A tyrosine, set in a helix just past a glycine-rich loop, marks the site considered here on the target, a bacterial cytoplasmic protein. Its ring offers a surface to pack against, and its hydroxyl a hydrogen bond. The binder is a 115-residue nanobody.

Target sequence: MTEKKVLSINDPAFAVEHFLPGSLSDEIRIDQLIVALLSTFCRDSVTAGVDPLRAGAWARGADYFLRDFVVDHCRNNLFSLPAGQVRHFAGNWYIIKTVEPNRAELSEILEGVEAFYRYLQEHGKVTKECYEEVAAACHDLDYYETRINAFWEISEGGYQPWDEACSLQKVTS

Starting nanobody: QLQLVESGGGLVQAGGSMRLSCAASRNISDMIVGWHRQAPGKQRELVAKIIEENAGLADSVKGRFTISRDNTKNTVYLQMNSLKVEDTAVYYCAALDFDIGEEYWGQGTQVTVSS

The two are predicted to dock like this:
């Protein structure tokens, strides 16, 4: 088994311009870069005193958000999230794409997302404003639980208004 | 267009079993499919959901119901075991095409559980 080298957060491979979605080959490359970046995040978290099981759980939560949603679904740069992207993930996409959506699992995922973006902000990879929006959205669990419960009660014609109540809207910069 | 036709409903004694089928007029393997039910005087509720090969169930039916699919027949099944009078409802199949935001519903099949 070949051991993989864990890069520094300052490695040129993690430059923002390398995470711009484009072609299929870019998507594959970005996917591999995210795995590497999360390994760096996990290693640095443990070095900073985070329990290894918790750091691993954080990395898994961030991984799901970043690869399955940000890159695969949204085709966005993880360093330049549009406003509302975390809220749409937690209040819409996660609920539809999870067979048994629940508050506890979502809370674990969002803890990882918040911890990852805090780490990025601390190392100058995202702005403080970006981190603060991510963190605020990660804390809105009562709203997300309301959304989960409402989804279980959708009847004919109810999907579209439910979806529109937490849609991913264009953000003016 | 997509047509969904439920079948397999009827009368069954409490403690019995029943299998519902939802036959689709075309391939639905890439869609999110659910079984919903509506008892008299109650709101319709989602009881089972299947995404690809992964299944989820409402707490009220866990351990008693199973959802599955046969993509070669474009059919989704709801296996209902240990049936209770409270399971009496019209059962609806629904499919969601997430990519285009379209939902499709069957006309429903009646399940009546007698004591």
């Amino acid at each position: 088994m070949t051991e993989k080298k864990v890069l520094s957060i300052n490695d040129p491979a993690f430059a923002v311009e390398h995470f711009l979605p484009g072609s299929l080959s870019d998507e594959i490359r970005i996917d591999q870069l995210i795995v590497a970046l999360l390994s760096t995040f996990c290693r640095d978290s443990v070095t900073a005193g985070v329990d290894p099981l918790r750091a691993g759980a954080w990395a898994r939560g961030a991984d799901y958000f970043l690869r399955d949603f940000v890159v695969d679904h949204c085709r966005n740069n993880l360093f330049s999230l549009p406003a509302g992207q975390v809220r749409h993930f937690a209040g819409n996409w996660y609920i539809i794409k999870t067979v048994e959506p629940n508050r506890a699992e979502l809370s674990e995922i969002l803890e990882g997302v918040e911890a990852f973006y805090r780490y990025l902000q601390e190392h100058g990879k995202v702005t403080k404003e970006c981190y603060e929006e991510v963190a605020a959205a990660c804390h809105d669990l009562d709203y997300y639980e309301t959304r989960i419960n409402a989804f279980w009660e959708i009847s004919e014609g109810g999907y579209q208004p439910w979806d529109e109540a937490c849609s991913l809207q264009k953000v003016t910069s | 267009q997509l047509q969904l036709v439920e079948s397999g409903g009827g009368l069954v004694q409490a403690g019995g079993s029943m299998r519902l089928s939802c036959a689709a007029s075309r391939n639905i393997s890439d869609m999110i499919v659910g079984w919903h039910r509506q008892a008299p005087g109650k709101q319709r509720e989602l009881v089972a959901k299947i995404i690809e090969e992964n299944a989820g169930l409402a707490d009220s039916v866990k351990g008693r119901f199973t959802i599955s699919r046969d993509n070669t027949k474009n059919t989704v099944y709801l296996q209902m075991n240990s049936l209770k009078v409270e399971d009496t409802a019209v059962y609806y199949c629904a499919a969601l095409d997430f990519d285009i935001g379209e939902e499709y519903w069957g006309q429903g099949t009646q399940v009546t559980v007698s004591s």

All structures and changes in binding here come from computation, not measurement. Numbering runs sequentially along each chain rather than by an antibody scheme. Each design adds mutations to the parent sequence, the best nanobody so far, and they are carried forward only if the design ranks higher. The starting nanobody has no reliably modelled position on the target.

Under L96Y and E103T, both in CDR3, the predicted affinity of design 1 moves downward. A leucine becomes a larger aromatic residue and a negative charge is removed, but the nanobody has no dependable placement before or after, so contacts cannot explain the drop.

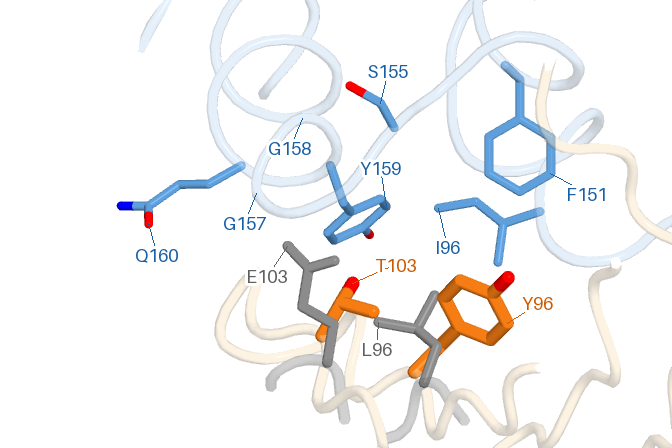
L96Y and E103T, with old side chains in gray, new ones in orange, and target residues including Phe151 and Tyr159 in blue. Each close-up shows one of several predicted models, with close polar atoms joined by dashes; the text goes by what most predictions agree on, which may be fewer bonds.

In design 2, L96K and E103V leave the modelled hold on the target looser than that of the parent sequence. CDR3 gains a positive charge and loses a negative one, and the binding geometry stays unresolved.

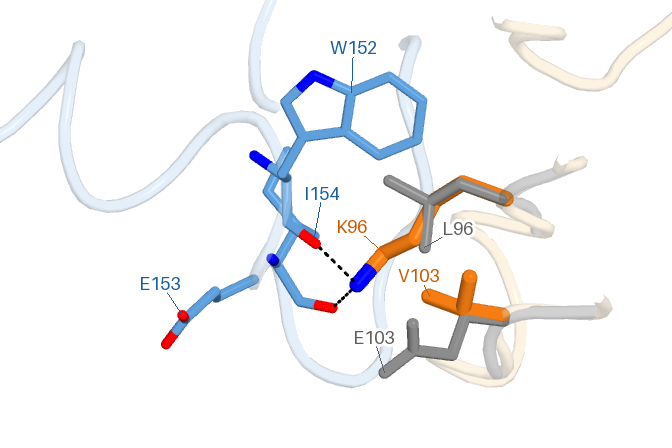
L96K and E103V with target Trp152, Glu153 and Ile154, the parent overlaid on the new pose.

For binding to the target, I32L and E103T in design 3 are predicted to be detrimental. The CDR1 mutation only moves a branch within a hydrophobic side chain, while threonine shortens CDR3 position 103. No clear interface emerges.

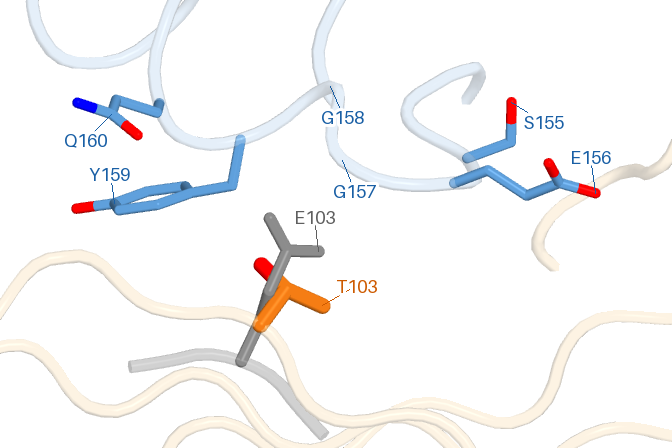
E103T with the target stretch from Ser155 to Gln160.

Should the binder carry K49I, A55Y and G56Y, as design 4 does, its affinity is expected to fall. CDR2 gains two bulky rings and loses an amine able to donate several hydrogen bonds. Either could be costly, but the placement is too uncertain to tell.

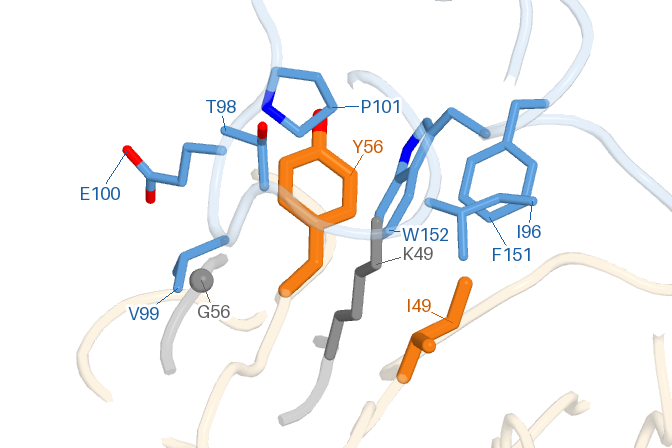
K49I and G56Y with target Ile96, Thr98, Val99, Phe151 and Trp152.

I32E, A55V and E103V, in design 5, appear to impair predicted binding. An acid enters CDR1, and CDR2 and CDR3 each gain a small branched hydrophobe, none with an identifiable partner on the target.

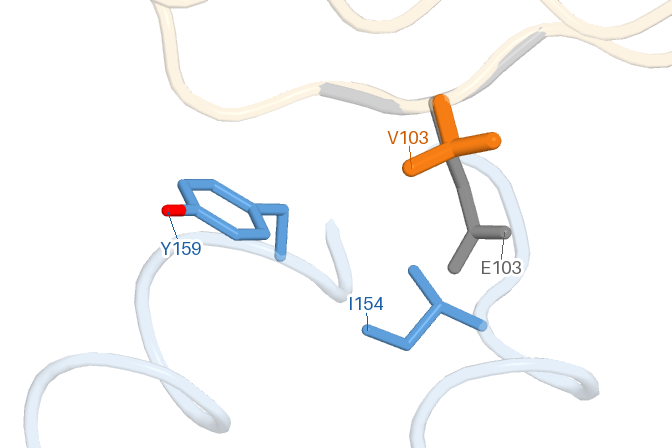
E103V with target Ile154 and Tyr159, the parent overlaid on the new pose.

Under I51S and E103N, the computed affinity of design 6 declines. Serine strips hydrophobic surface from CDR2, and asparagine puts a shorter, neutral amide in CDR3. Lost packing is conceivable, though no trustworthy structure shows it.

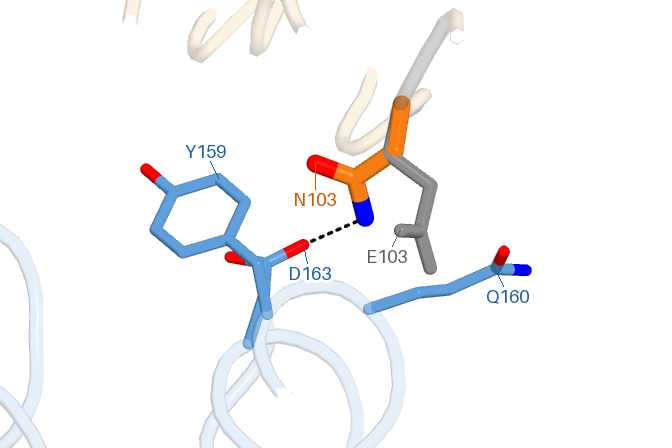
E103N with target Tyr159, Gln160 and Asp163, the parent overlaid on the new pose.

I32L, F98G and E103D leave design 7 with a looser predicted grip than the parent sequence. The mutations at 32 and 103 are conservative, whereas glycine removes a ring from CDR3 and frees its backbone. With the docking unsettled, their effects cannot be separated.

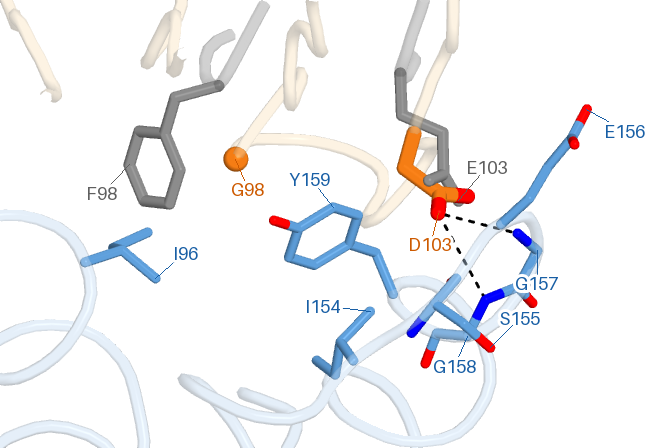
F98G and E103D with target Ile96, Ile154 and Tyr159.

For modelled binding, N54I, A55M and A58H in design 8 are detrimental. All three lie in CDR2, which becomes bulkier and more hydrophobic without finding a definite seat on the target.

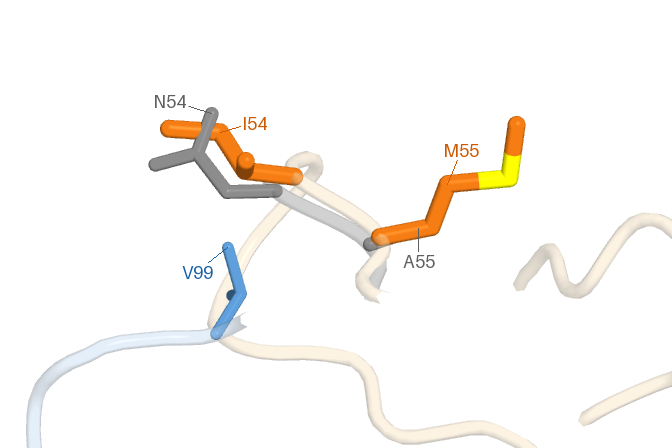
N54I and A55M with target Val99.

Should the binder carry G56I and E103S, as in design 9, its predicted affinity falls. Isoleucine restricts a flexible point in CDR2, and serine trims the CDR3 acid to a small hydroxyl side chain. Where either meets the target is unclear.

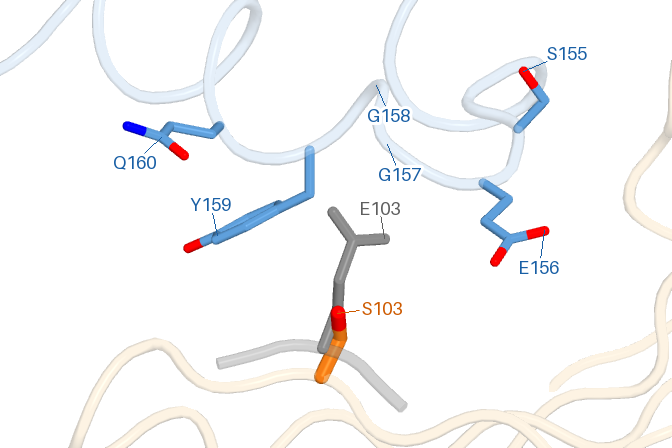
E103S with target residues Ser155 through Gln160.

I32R, I51L and N54S, in design 10, appear to weaken computed binding. A long, positively charged side chain in CDR1 accompanies two milder CDR2 mutations, and there are no credible contacts to account for the result.

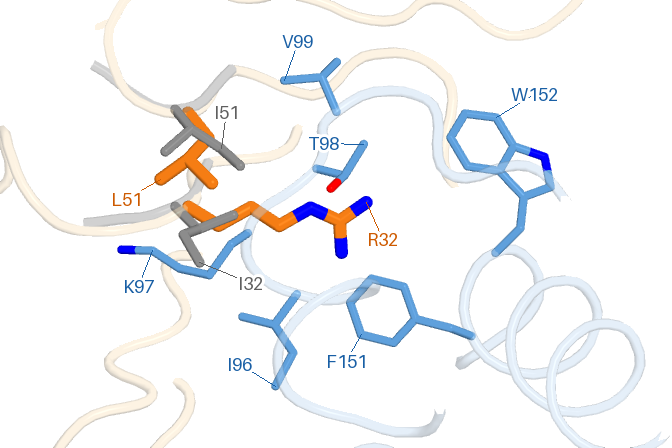
I32R and I51L with target Ile96, Lys97, Phe151 and Trp152.

Under L57I, A58D and G101Y, the expected affinity of design 11 moves downward. CDR2 acquires an acid, and a large ring replaces a CDR3 glycine. The nanobody's orientation remains in doubt.

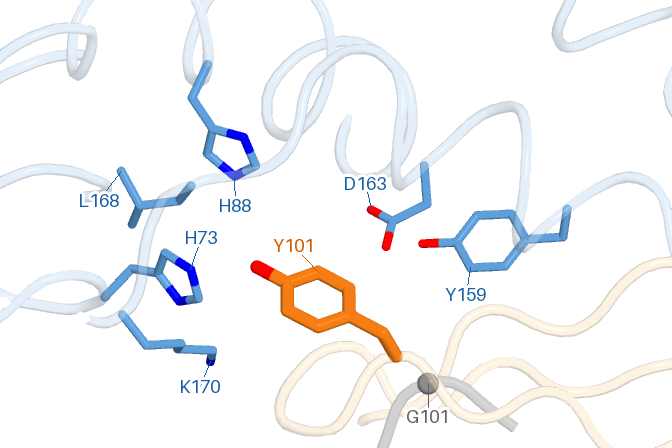
G101Y with target His73, His88, Tyr159 and Asp163.

L96Y and F98L leave the modelled hold of design 12 weaker than that of the parent sequence. In effect, an aromatic ring moves two places along CDR3, keeping a similar composition in a different shape. The complex is still poorly defined.

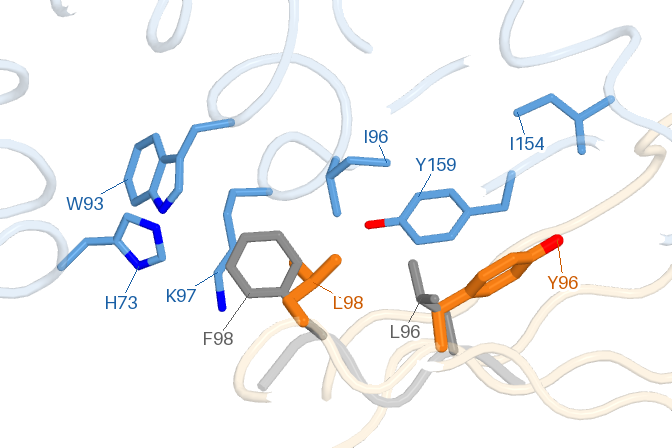
L96Y and F98L with target Trp93, Ile96, Lys97 and Tyr159.

For binding, A58P, L96F and F98L in design 13 are predicted to be unfavorable. Leucine and phenylalanine trade places in CDR3 while proline constrains the CDR2 backbone, again without a convincing fit.

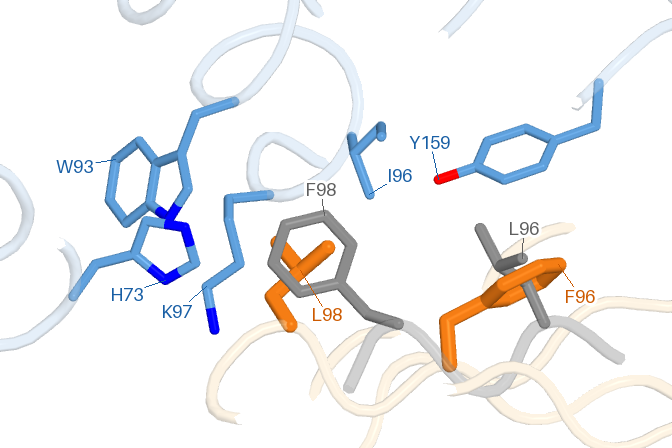
L96F and F98L with target Trp93, Ile96, Lys97 and Tyr159.

Should the binder carry I32P, G56M and L96E, as design 14 does, its affinity is computed to drop. Proline stiffens CDR1, methionine enlarges CDR2, and glutamate gives CDR3 a charge that would be costly to bury. The structure is too tentative to say which matters.

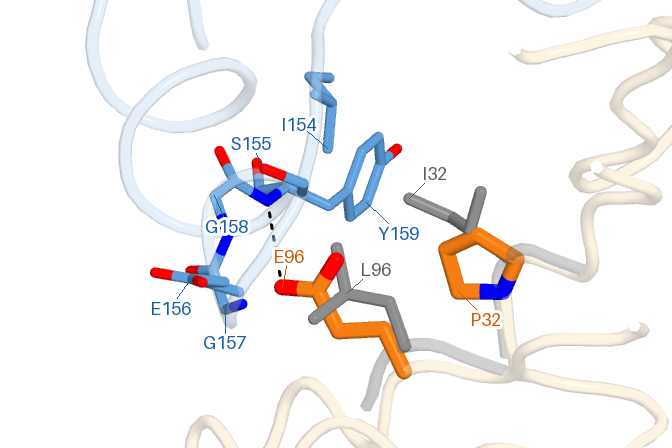
I32P and L96E with target Ile154 through Tyr159, the parent overlaid on the new pose.

L96E and G101R, in design 15, appear to impair modelled binding. They bring opposite charges into CDR3, but no salt bridge to the target can be assigned to either with confidence.

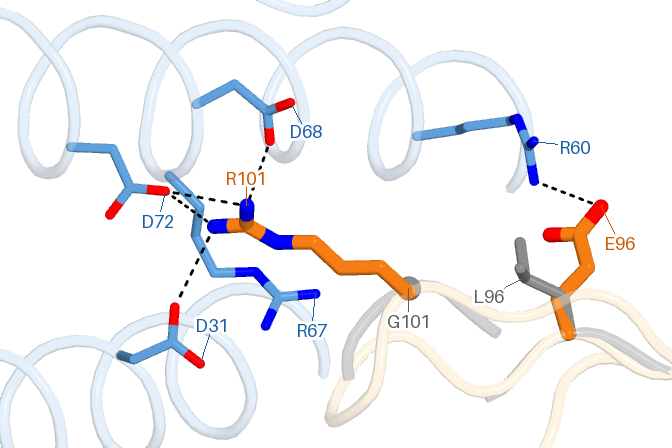
L96E and G101R with target Arg60, Arg67, Asp68 and Asp72, the parent overlaid on the new pose.

Under A55V and L96F, the predicted affinity of design 16 goes down. Larger hydrophobes in CDR2 and CDR3 do not settle the nanobody on a site, and the starting nanobody remains the parent sequence.

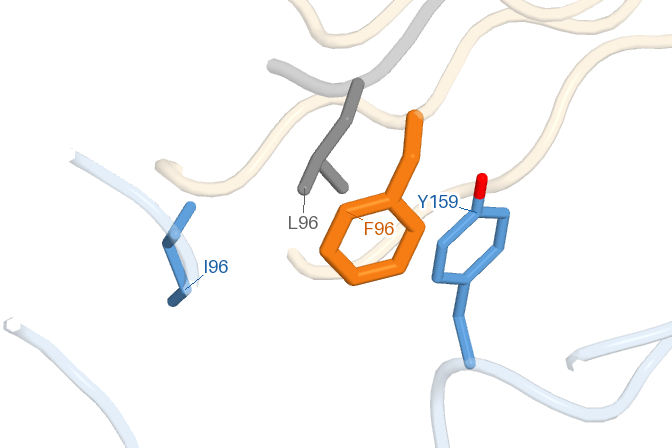
L96F with target Ile96 and Tyr159.

I32N and G101S leave the predicted hold of design 17 tighter, and it becomes the parent sequence. Where there was no reliable placement, there is now a defined interface. Ser101 in CDR3 hydrogen-bonds to target Asp163, while Asn32 in CDR1 only grazes target Ile96 and Phe151. Serine adds a hydroxyl and is less flexible than glycine, so it plausibly helps to seat the loop, although neither mutation is tested alone.

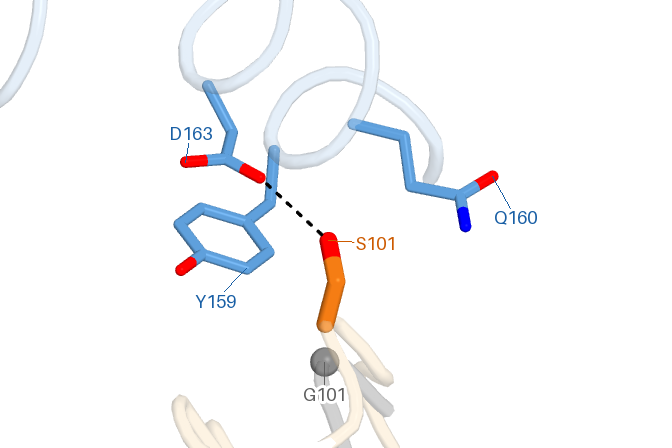
G101S with target Tyr159, Gln160 and Asp163.

For binding to the target, N32L, L96Y and E103T in design 18 are predicted to be highly beneficial, and all three are kept. Leu32 replaces the glancing contacts of asparagine with packing against target Phe151 and Tyr159, rings that suit a nonpolar neighbor. At binder position 96, leucine lay against those same rings. Tyrosine instead rests on target Tyr159, Gln160 and Asp163 and hydrogen-bonds to that aspartate. Thr103 keeps the hydrogen bond that glutamate made to the backbone of target Tyr159, gives up the one to Gly157, and packs against Gly158 and Tyr159 rather than Gly157 and Tyr159.

The whole nanobody also shifts. Framework His36 gains packing with target Ile154 and Tyr159, plus a hydrogen bond to the latter. Binder Arg44 loses its salt bridge to target Glu156, and binder Lys49 loses its contacts with target Val99. Since L96Y with E103T ranks lower in design 1, as does Leu32 with Thr103 in design 3, the benefit seems to depend on the combination. One reading is that Leu32 takes over the packing on target Phe151 as Tyr96 reaches toward Asp163.

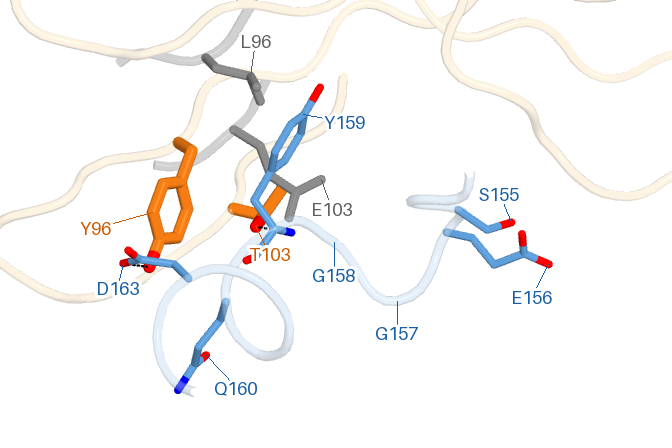
L96Y and E103T with target Gly158, Tyr159, Gln160 and Asp163.

Design 18 is the best overall, ranking far above the start with a confidently predicted interface. It differs from the start by I32L, L96Y, G101S and E103T.

Its sequence: QLQLVESGGGLVQAGGSMRLSCAASRNISDMLVGWHRQAPGKQRELVAKIIEENAGLADSVKGRFTISRDNTKNTVYLQMNSLKVEDTAVYYCAAYDFDISETYWGQGTQVTVSS

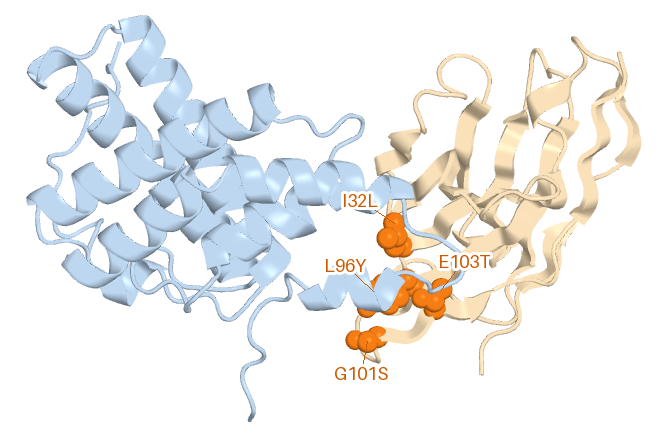
The whole complex, with the target in pale blue, the binder in pale orange and the side chains that differ from the start as orange spheres.

The predictions favor a binder that surrounds target Tyr159. That means a nonpolar leucine at 32, a hydrogen-bonding histidine at 36, a tyrosine at 96 that reaches target Asp163, and a compact threonine at 103 against the target backbone. A small serine at 101 completes the set, packing against target Gln160 in the best design. These residues are supported as a group rather than one by one.

Retained residues carry the rest of the modelled interface. Binder Leu46 and Lys49 cover target Phe151 and Trp152, with binder Ala58 also against the tryptophan, and Lys49 hydrogen-bonds to the backbone of target Ile95, Ile96 and Thr98. The binder's hydrophobic Ile51 and Phe98 meet target Ile96, and its Arg44 and Trp105 lie along the target loop at Ser155 and Glu156. Binder Glu52 and Lys62 form salt bridges with target Lys97 and Glu100, respectively.

The predictions disfavor designs with a charge at binder position 32 or 96, a bulky residue at 101, or a replacement for Lys49, Ile51 or Phe98. These cautions are tentative, because each comes from several mutations made together in a nanobody with no settled position on the target.